Student: A tryptophan stands out in the site on this target, a hydrogenase expression/formation protein.

The target sequence is MPSVLVRALSERARLPLIDETNIDAFLAPAAGEPDNAALFFTGDPSQRPEADDVAVVLPHILQAFQGRLRGAVVLRTAEDKLKARFNVVVMPSLAVTRRDQPVGVLGKIRDWSEYVEKISAWLAPDAPVMVPSGGPKVEITHAGKEIVR

The starting minibinder is DEEEEEEEEELDLSDPADKFMVDLIEEFEEELEEAKEDDDEDDEDDEDEELKGAMRSYKKIIGRFSKYISDRNKKKGERFKKRFLKIYDKYKNN

Backbone model:
């Protein structure tokens, strides 16, 4: 199991746990649900201790955008399968979507003002959608993982 | 054991960074109370490892954001750090 702080996101804050089998259902909002979601890619907490920092901040982000942003935690077993789809290149990351399309990514831990500023801009109805990882990404054609040097 | 409202009156809660810090410190206190209730009466090293990990993360984040506030208002940043340490010491000495 991940750290106690990451586990609290699902156990106490009731965030759904997402893998490749349920992500499309999660990203399709039900009636009355907002279009935007934040997907938390944690990484390995023992090697990525910043995951705990983001886990502490994430519920406060969701509260600040209450009614406009849904949140979920990506299961460790699904991170490698999903990260390219949402343009996630570092762990931990918060990937923000509009329905099933990525609109932005915040890698590592950020200042509070940066979370508010960037996410506010991405939740705007006219915020541009990022190209899915199938665009000019070279990961599959070169090394089978994201471009890391 | 006195986390008085007096300190909150000096903290301008209309400032989003200040509100975030107050909420974070309150969450830390709530997490400590919840972890304490889930422990067996044997509060030995093993059960403290999970709590110690959580405390490290809160200390790091509160310290980072207190420093960020201190760069703008040193007195306010020190008050956030002091409030956190008061809660931590109260738990450790229980």
């Amino acid at each position: 199991m991940p750290s106690v702080l990451v586990r609290a996101l699902s156990e106490r804050a009731r965030l759904p746990l997402i893998d490749e089998t349920n992500i499309d259902a999660f990203l399709a909002p039900a009636a009355g649900e907002p279009d935007n979601a934040a997907l938390f890619f944690t990484g390995d907490p023992s090697q990525r201790p910043e995951a705990d920092d983001v886990a502490v901040v994430l519920p406060h982000i969701l509260q600040a955008f209450q009614g406009r942003l849904r949140g979920a935690v990506v299961l460790r077993t699904a991170e490698d399968k999903l990260k390219a789809r949402f343009n996630v290149v570092v762990m931990p990351s918060l990937a923000v979507t509009r329905r099933d399309q990525p609109v932005g990514v915040l890698g590592k831990i950020r200042d509070w003002s940066e979370y508010v500023e960037k996410i506010s801009a991405w939740l705007a109805p006219d915020a541009p959608v990022m190209v899915p990882s199938g665009g000019p990404k070279v990961e599959i054609t070169h090394a089978g993982k994201e471009i890391v040097r | 054991d006195e986390e008085e409202e007096e300190e909150e009156e000096e903290l301008d809660l209309s400032d989003p960074a200040d509100k975030f810090m107050v909420d974070l410190i309150e969450e830390f206190e709530e997490e400590l109370e919840e972890a304490k209730e889930d422990d067996d009466e044997d509060d030995e090293d093993d059960e403290d490892e999970e709590l110690k990990g959580a405390m490290r993360s809160y200390k790091k984040i509160i310290g980072r954001f207190s420093k960020y506030i201190s760069d703008r208002n040193k007195k306010k940043g020190e008050r956030f750090k002091k409030r956190f340490l008061k809660i931590y010491d109260k738990y450790k000495n229980n």

What meets that tryptophan?

Tutor: Binder F20 and F65, from the first and second helices, pack against it at target position W112. Nearby, the target offers hydrophobic V56 and V57 and acidic D53 and D111. All structures and binding outcomes here are computed, not measured. Each trial mutates the parent, the best design so far.

Student: What do E50Y and K60R do?

Tutor: Together they are predicted to boost binding, giving a new parent. In the second helix, Y50 gives up glutamate's salt bridge to target R7 but extends its packing from V4 to L5, a hydrophobic surface suited to a ring. R60 keeps lysine's salt bridge to target D53. Either mutation could be responsible.

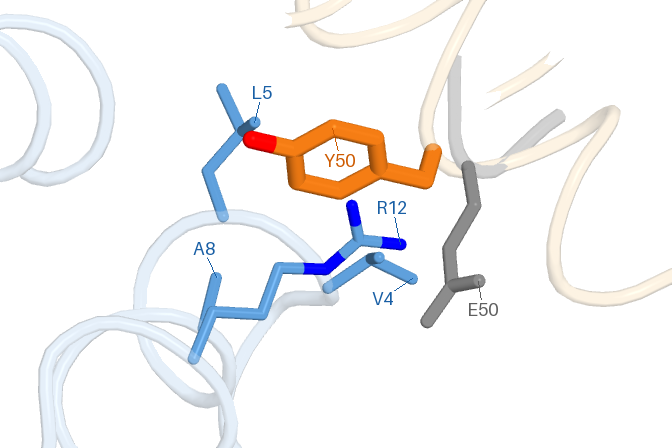
E50Y near target V4, L5, A8 and R12, with the old side chain gray, the new orange and target residues blue. The close-ups each come from a single predicted structure, whose polar contacts are dashed; the text counts only contacts that most of the models share.

Student: And E49D with I61S?

Tutor: The pair is predicted to diminish binding and is dropped. Binder E49 has no stable contact, whereas I61 rests against target D53 and V56. Losing that hydrophobic bulk may matter, but the variant's placement is too uncertain to tell.

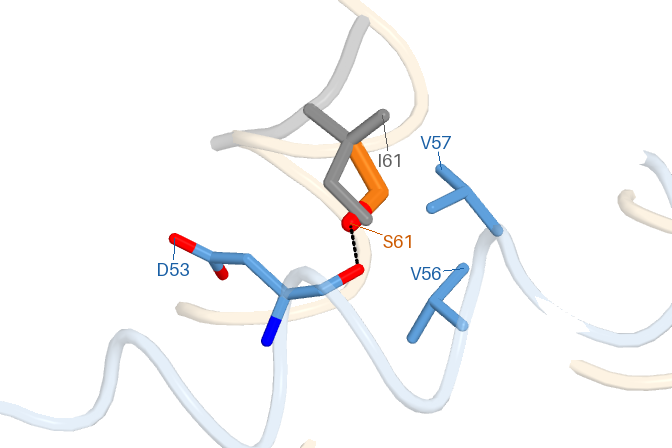
I61S beside target D53, V56 and V57.

Student: How about E49I with R64Y?

Tutor: This is also predicted to diminish binding, so the parent stays. Binder R64 lies against target I109, but the variant has no reliable pose to explain the loss.

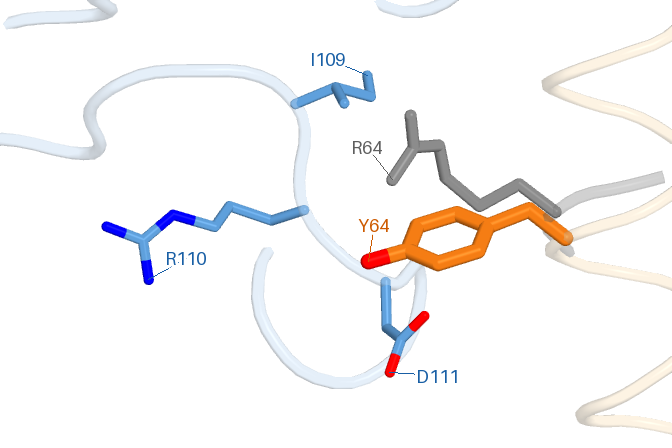
R64Y beside target I109, R110 and D111.

Student: What about Y50S with S57H?

Tutor: They are predicted to diminish binding sharply and are discarded. In the parent, Y50 covers target V4 and L5, and S57 hydrogen-bonds to target D53. Serine may cover too little, or histidine may crowd the interface, though the variant's pose is uncertain.

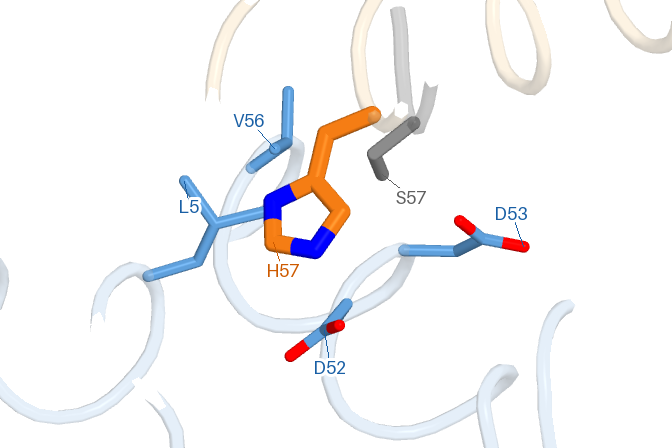
S57H, overlaid on the parent's pose, near target L5, D52, D53 and V56.

Student: And R64H alone?

Tutor: Predicted binding is essentially unchanged, and the parent stands. Histidine leaves target I109 and only grazes R110 and D111. New packing by binder S57 on target D52 and binder Y68 on D111 may compensate.

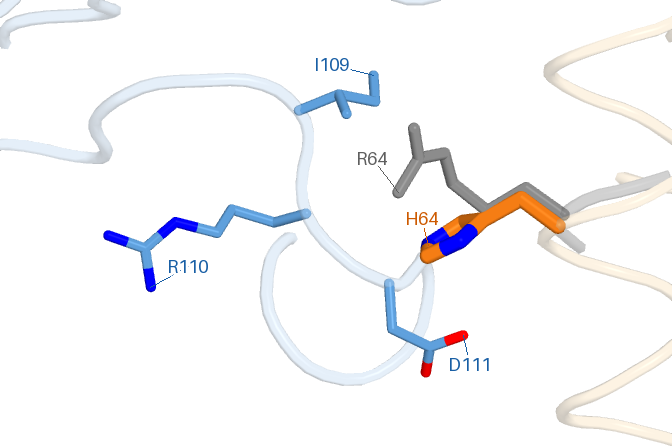
R64H near target I109, R110 and D111.

Student: What comes of R60H with Y68F?

Tutor: Predicted binding holds level, so neither is kept. The binder's new histidine hydrogen-bonds to target D53 in place of the salt bridge, while F68 loses tyrosine's contact with target S113. That contact apparently adds little.

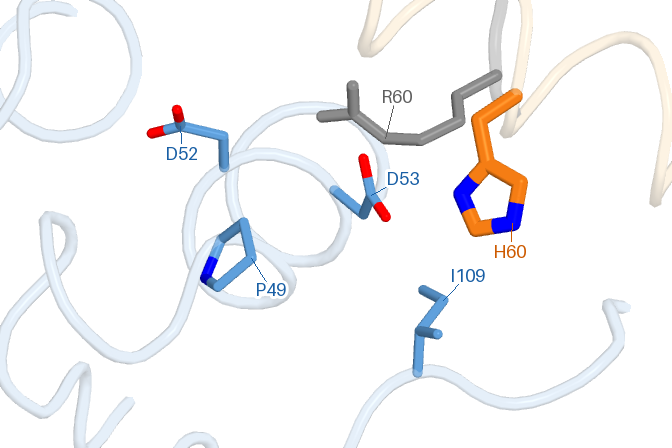
R60H among target P49, D52, D53 and I109.

Student: And R64V?

Tutor: It makes little predicted difference and is set aside. The short valine loses target I109. Binder S57 loses its hydrogen bond to target D53, and binder Y68 shifts from S113 to D111. This parent seems to depend little on R64.

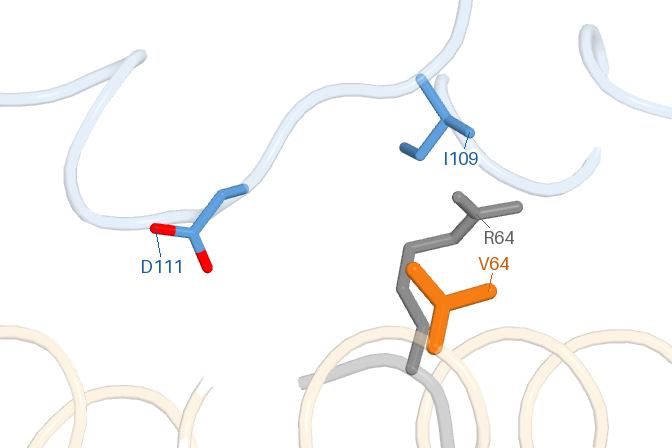
R64V near target I109 and D111.

Student: What does F20M do in the first helix?

Tutor: It is predicted to boost binding and joins the parent. Methionine packs against target H60 and W112 just as phenylalanine does, and binder I61 now reaches target I109. A flexible chain may let the surfaces settle together better.

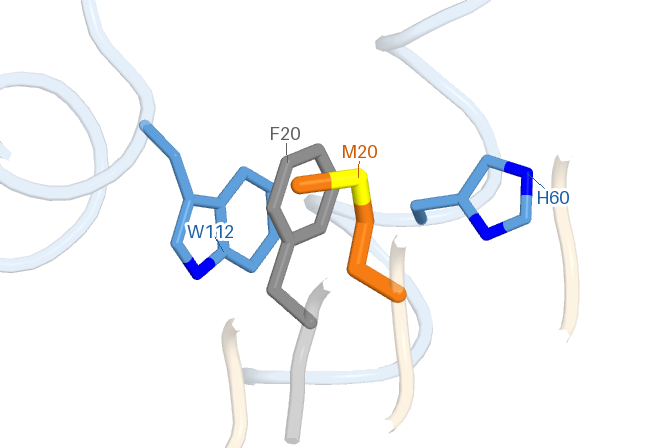
F20M beside target H60 and W112.

Student: And Y68E?

Tutor: This mutation is predicted to boost binding greatly and is carried forward. Tyrosine only leans on target S113. Glutamate packs along D111, W112 and S113, hydrogen-bonding to the backbone of the latter two and to the serine side chain. Backbone NH groups at a helix's start suit a carboxylate, which probably outweighs repulsion from nearby D111.

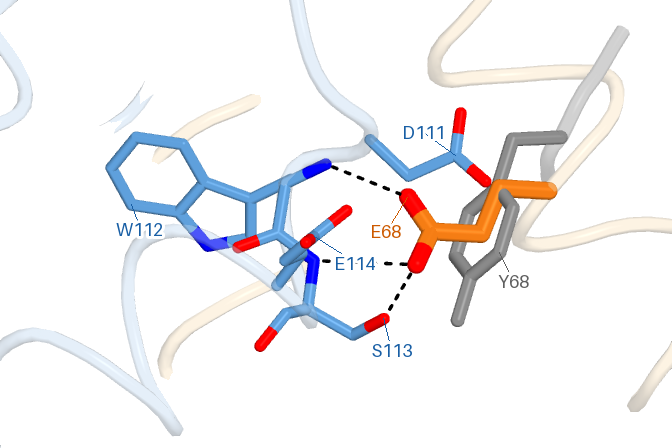
Y68E beside target D111, W112, S113 and E114.

Student: How does I61L fare?

Tutor: Predicted binding barely moves, so isoleucine stays. Leucine retains target D53 and I109 and trades V57 for V56, one hydrophobic neighbor for another.

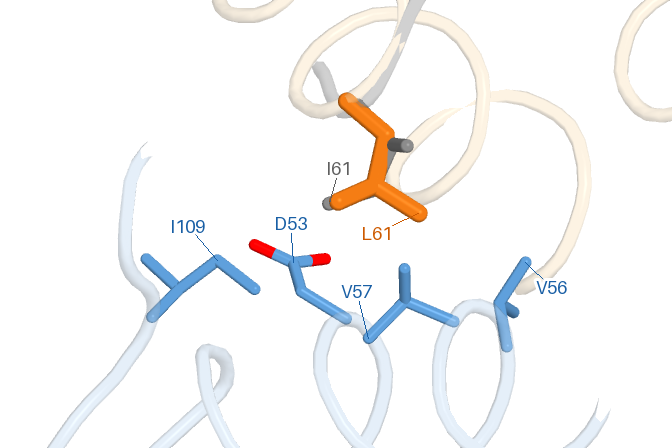
I61L among target D53, V56, V57 and I109.

Student: And F65G?

Tutor: It is predicted to diminish binding severely and is rejected. The binder's ring packs against target V57, D111 and W112, while glycine hardly reaches W112. Binder I61 also loses I109, and contacts gained elsewhere fail to compensate. Glycine likely leaves a cavity and may loosen the helix.

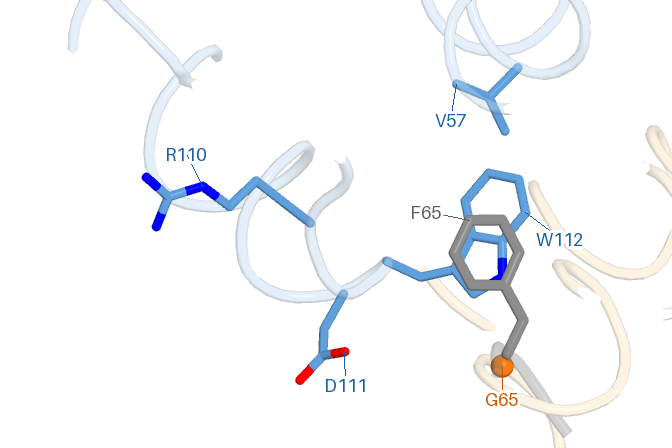
F65G near target V57, R110, D111 and W112.

Student: What about I61M?

Tutor: No real change is predicted, and the parent remains. Methionine meets the same target residues, D53, V57 and I109, suggesting that this spot accepts several hydrophobic shapes.

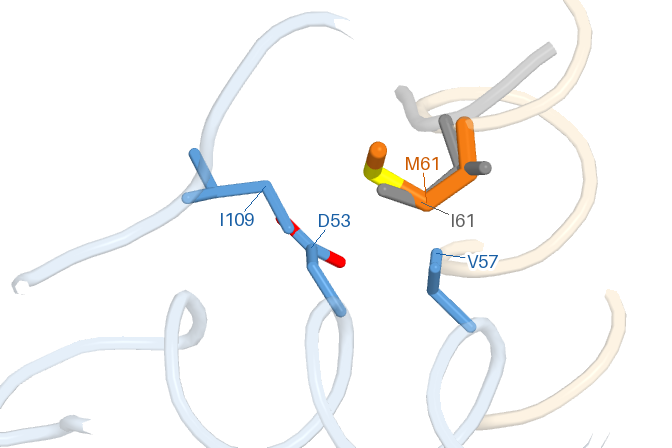
I61M beside target D53, V57 and I109.

Student: And Y58F with I61L?

Tutor: The combination is predicted to diminish binding and is not adopted. Binder F58 still rests on target V56, and L61 again trades V57 for V56. Since I61L alone is neutral, suspicion falls on the lost hydroxyl or the pairing, though the contacts do not show why.

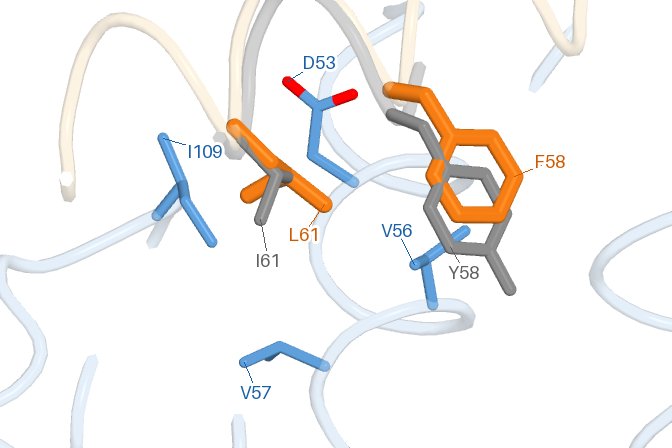
I61L and Y58F near target D53, V56, V57 and I109.

Student: What does R64Y do by itself?

Tutor: It is predicted to diminish binding, so arginine stays. In this parent, R64 both packs on target I109 and forms a salt bridge with D111. Tyrosine merely brushes I109, and a new bridge from binder D46 to target R7 does not make up for it. Arginine's charge may matter more now that binder E68 sits near D111.

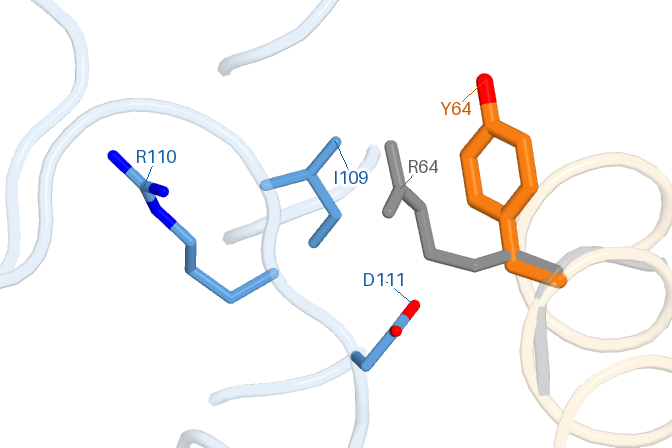
R64Y next to target I109, R110 and D111.

Student: And E31Y with F65N?

Tutor: These are predicted to diminish binding and are left behind. In the first helix, Y31 swaps a salt bridge with target R12 for packing on L5. Binder N65 loses target V57 and D111 and scarcely meets W112. That echoes F65G, although either mutation could contribute.

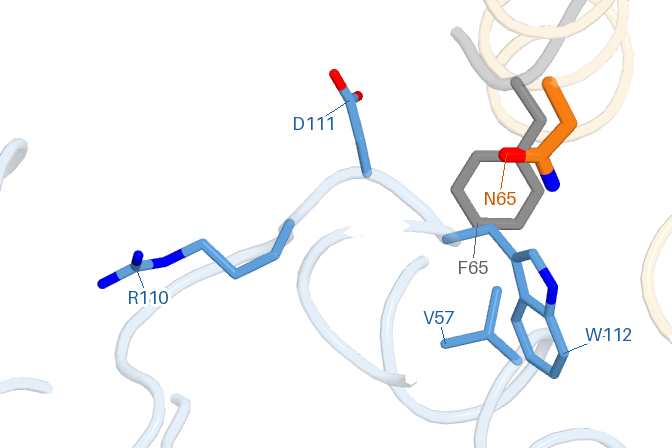
F65N near target V57, R110, D111 and W112.

Student: How about P16S with G53E?

Tutor: They are predicted to boost binding, and both enter the parent. Binder S16 hydrogen-bonds to target W112, where proline has no lasting contact. Glycine only skims target L5, but binder E53 packs on V4 and L5, despite the like charge of D52 nearby. Binder S57 also gains a hydrogen bond to D52's backbone. The credit cannot be divided.

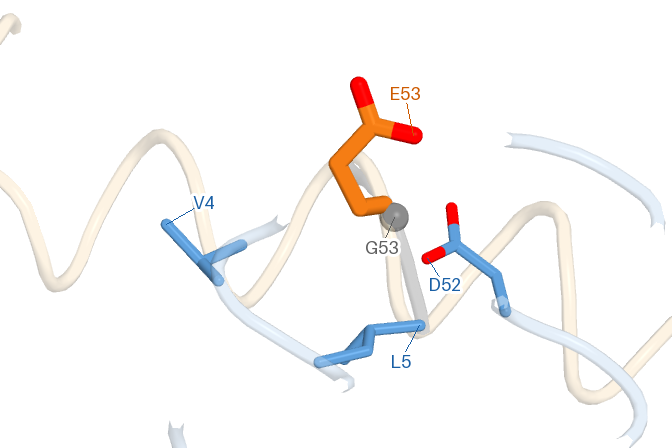
G53E beside target V4, L5 and D52.

Student: And D23N with E31M?

Tutor: Predicted binding is about the same, so the parent is retained. Binder N23 turns a glancing contact into a hydrogen bond with target Q63, while M31 loses the bridge to R12 and binder Y50 loses L5 and R12. Gains and losses may cancel.

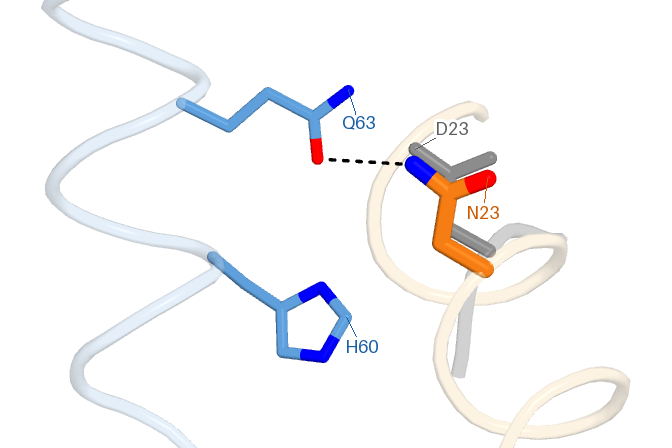
D23N near target H60 and Q63.

Student: Which design comes out best?

Tutor: The one carrying P16S, F20M, E50Y, G53E, K60R and Y68E. Together they are predicted to boost binding greatly over the start, with a confidently modelled interface.

Its sequence is DEEEEEEEEELDLSDSADKMMVDLIEEFEEELEEAKEDDDEDDEDDEDEYLKEAMRSYKRIIGRFSKEISDRNKKKGERFKKRFLKIYDKYKNN

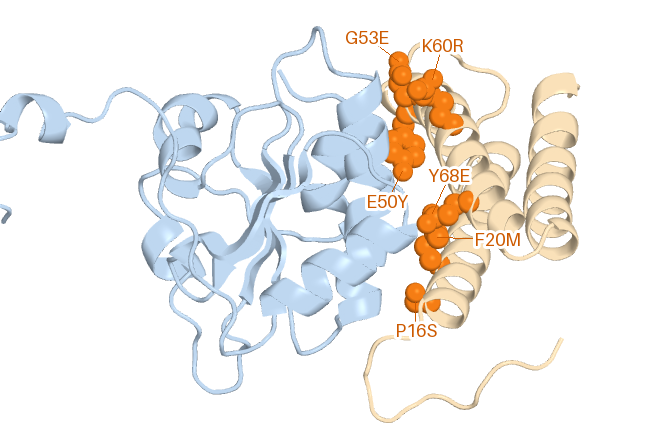
The whole final complex, with the target pale blue, the binder pale orange and side chains that differ from the start as orange spheres.

Student: So what does this target want from a binder?

Tutor: The predictions favor surrounding target W112 with a large hydrophobic ring at binder position 65, methionine at 20 and glutamate at 68, which hydrogen-bonds to the backbone there and to S113. They favor a hydrophobic chain at 61, whether isoleucine, leucine or methionine, and tyrosine at 58 against target V56. Arginine at 64 suits target D111 once E68 is present.

Support for binder Y50 and E53 over target V4 and L5, R60 against target D53, and S16 beside W112 comes only from paired mutations. The predictions argue against small or polar residues at binder 65 and tyrosine at 64 and, less certainly, against serine at 50 or 61 and histidine at 57.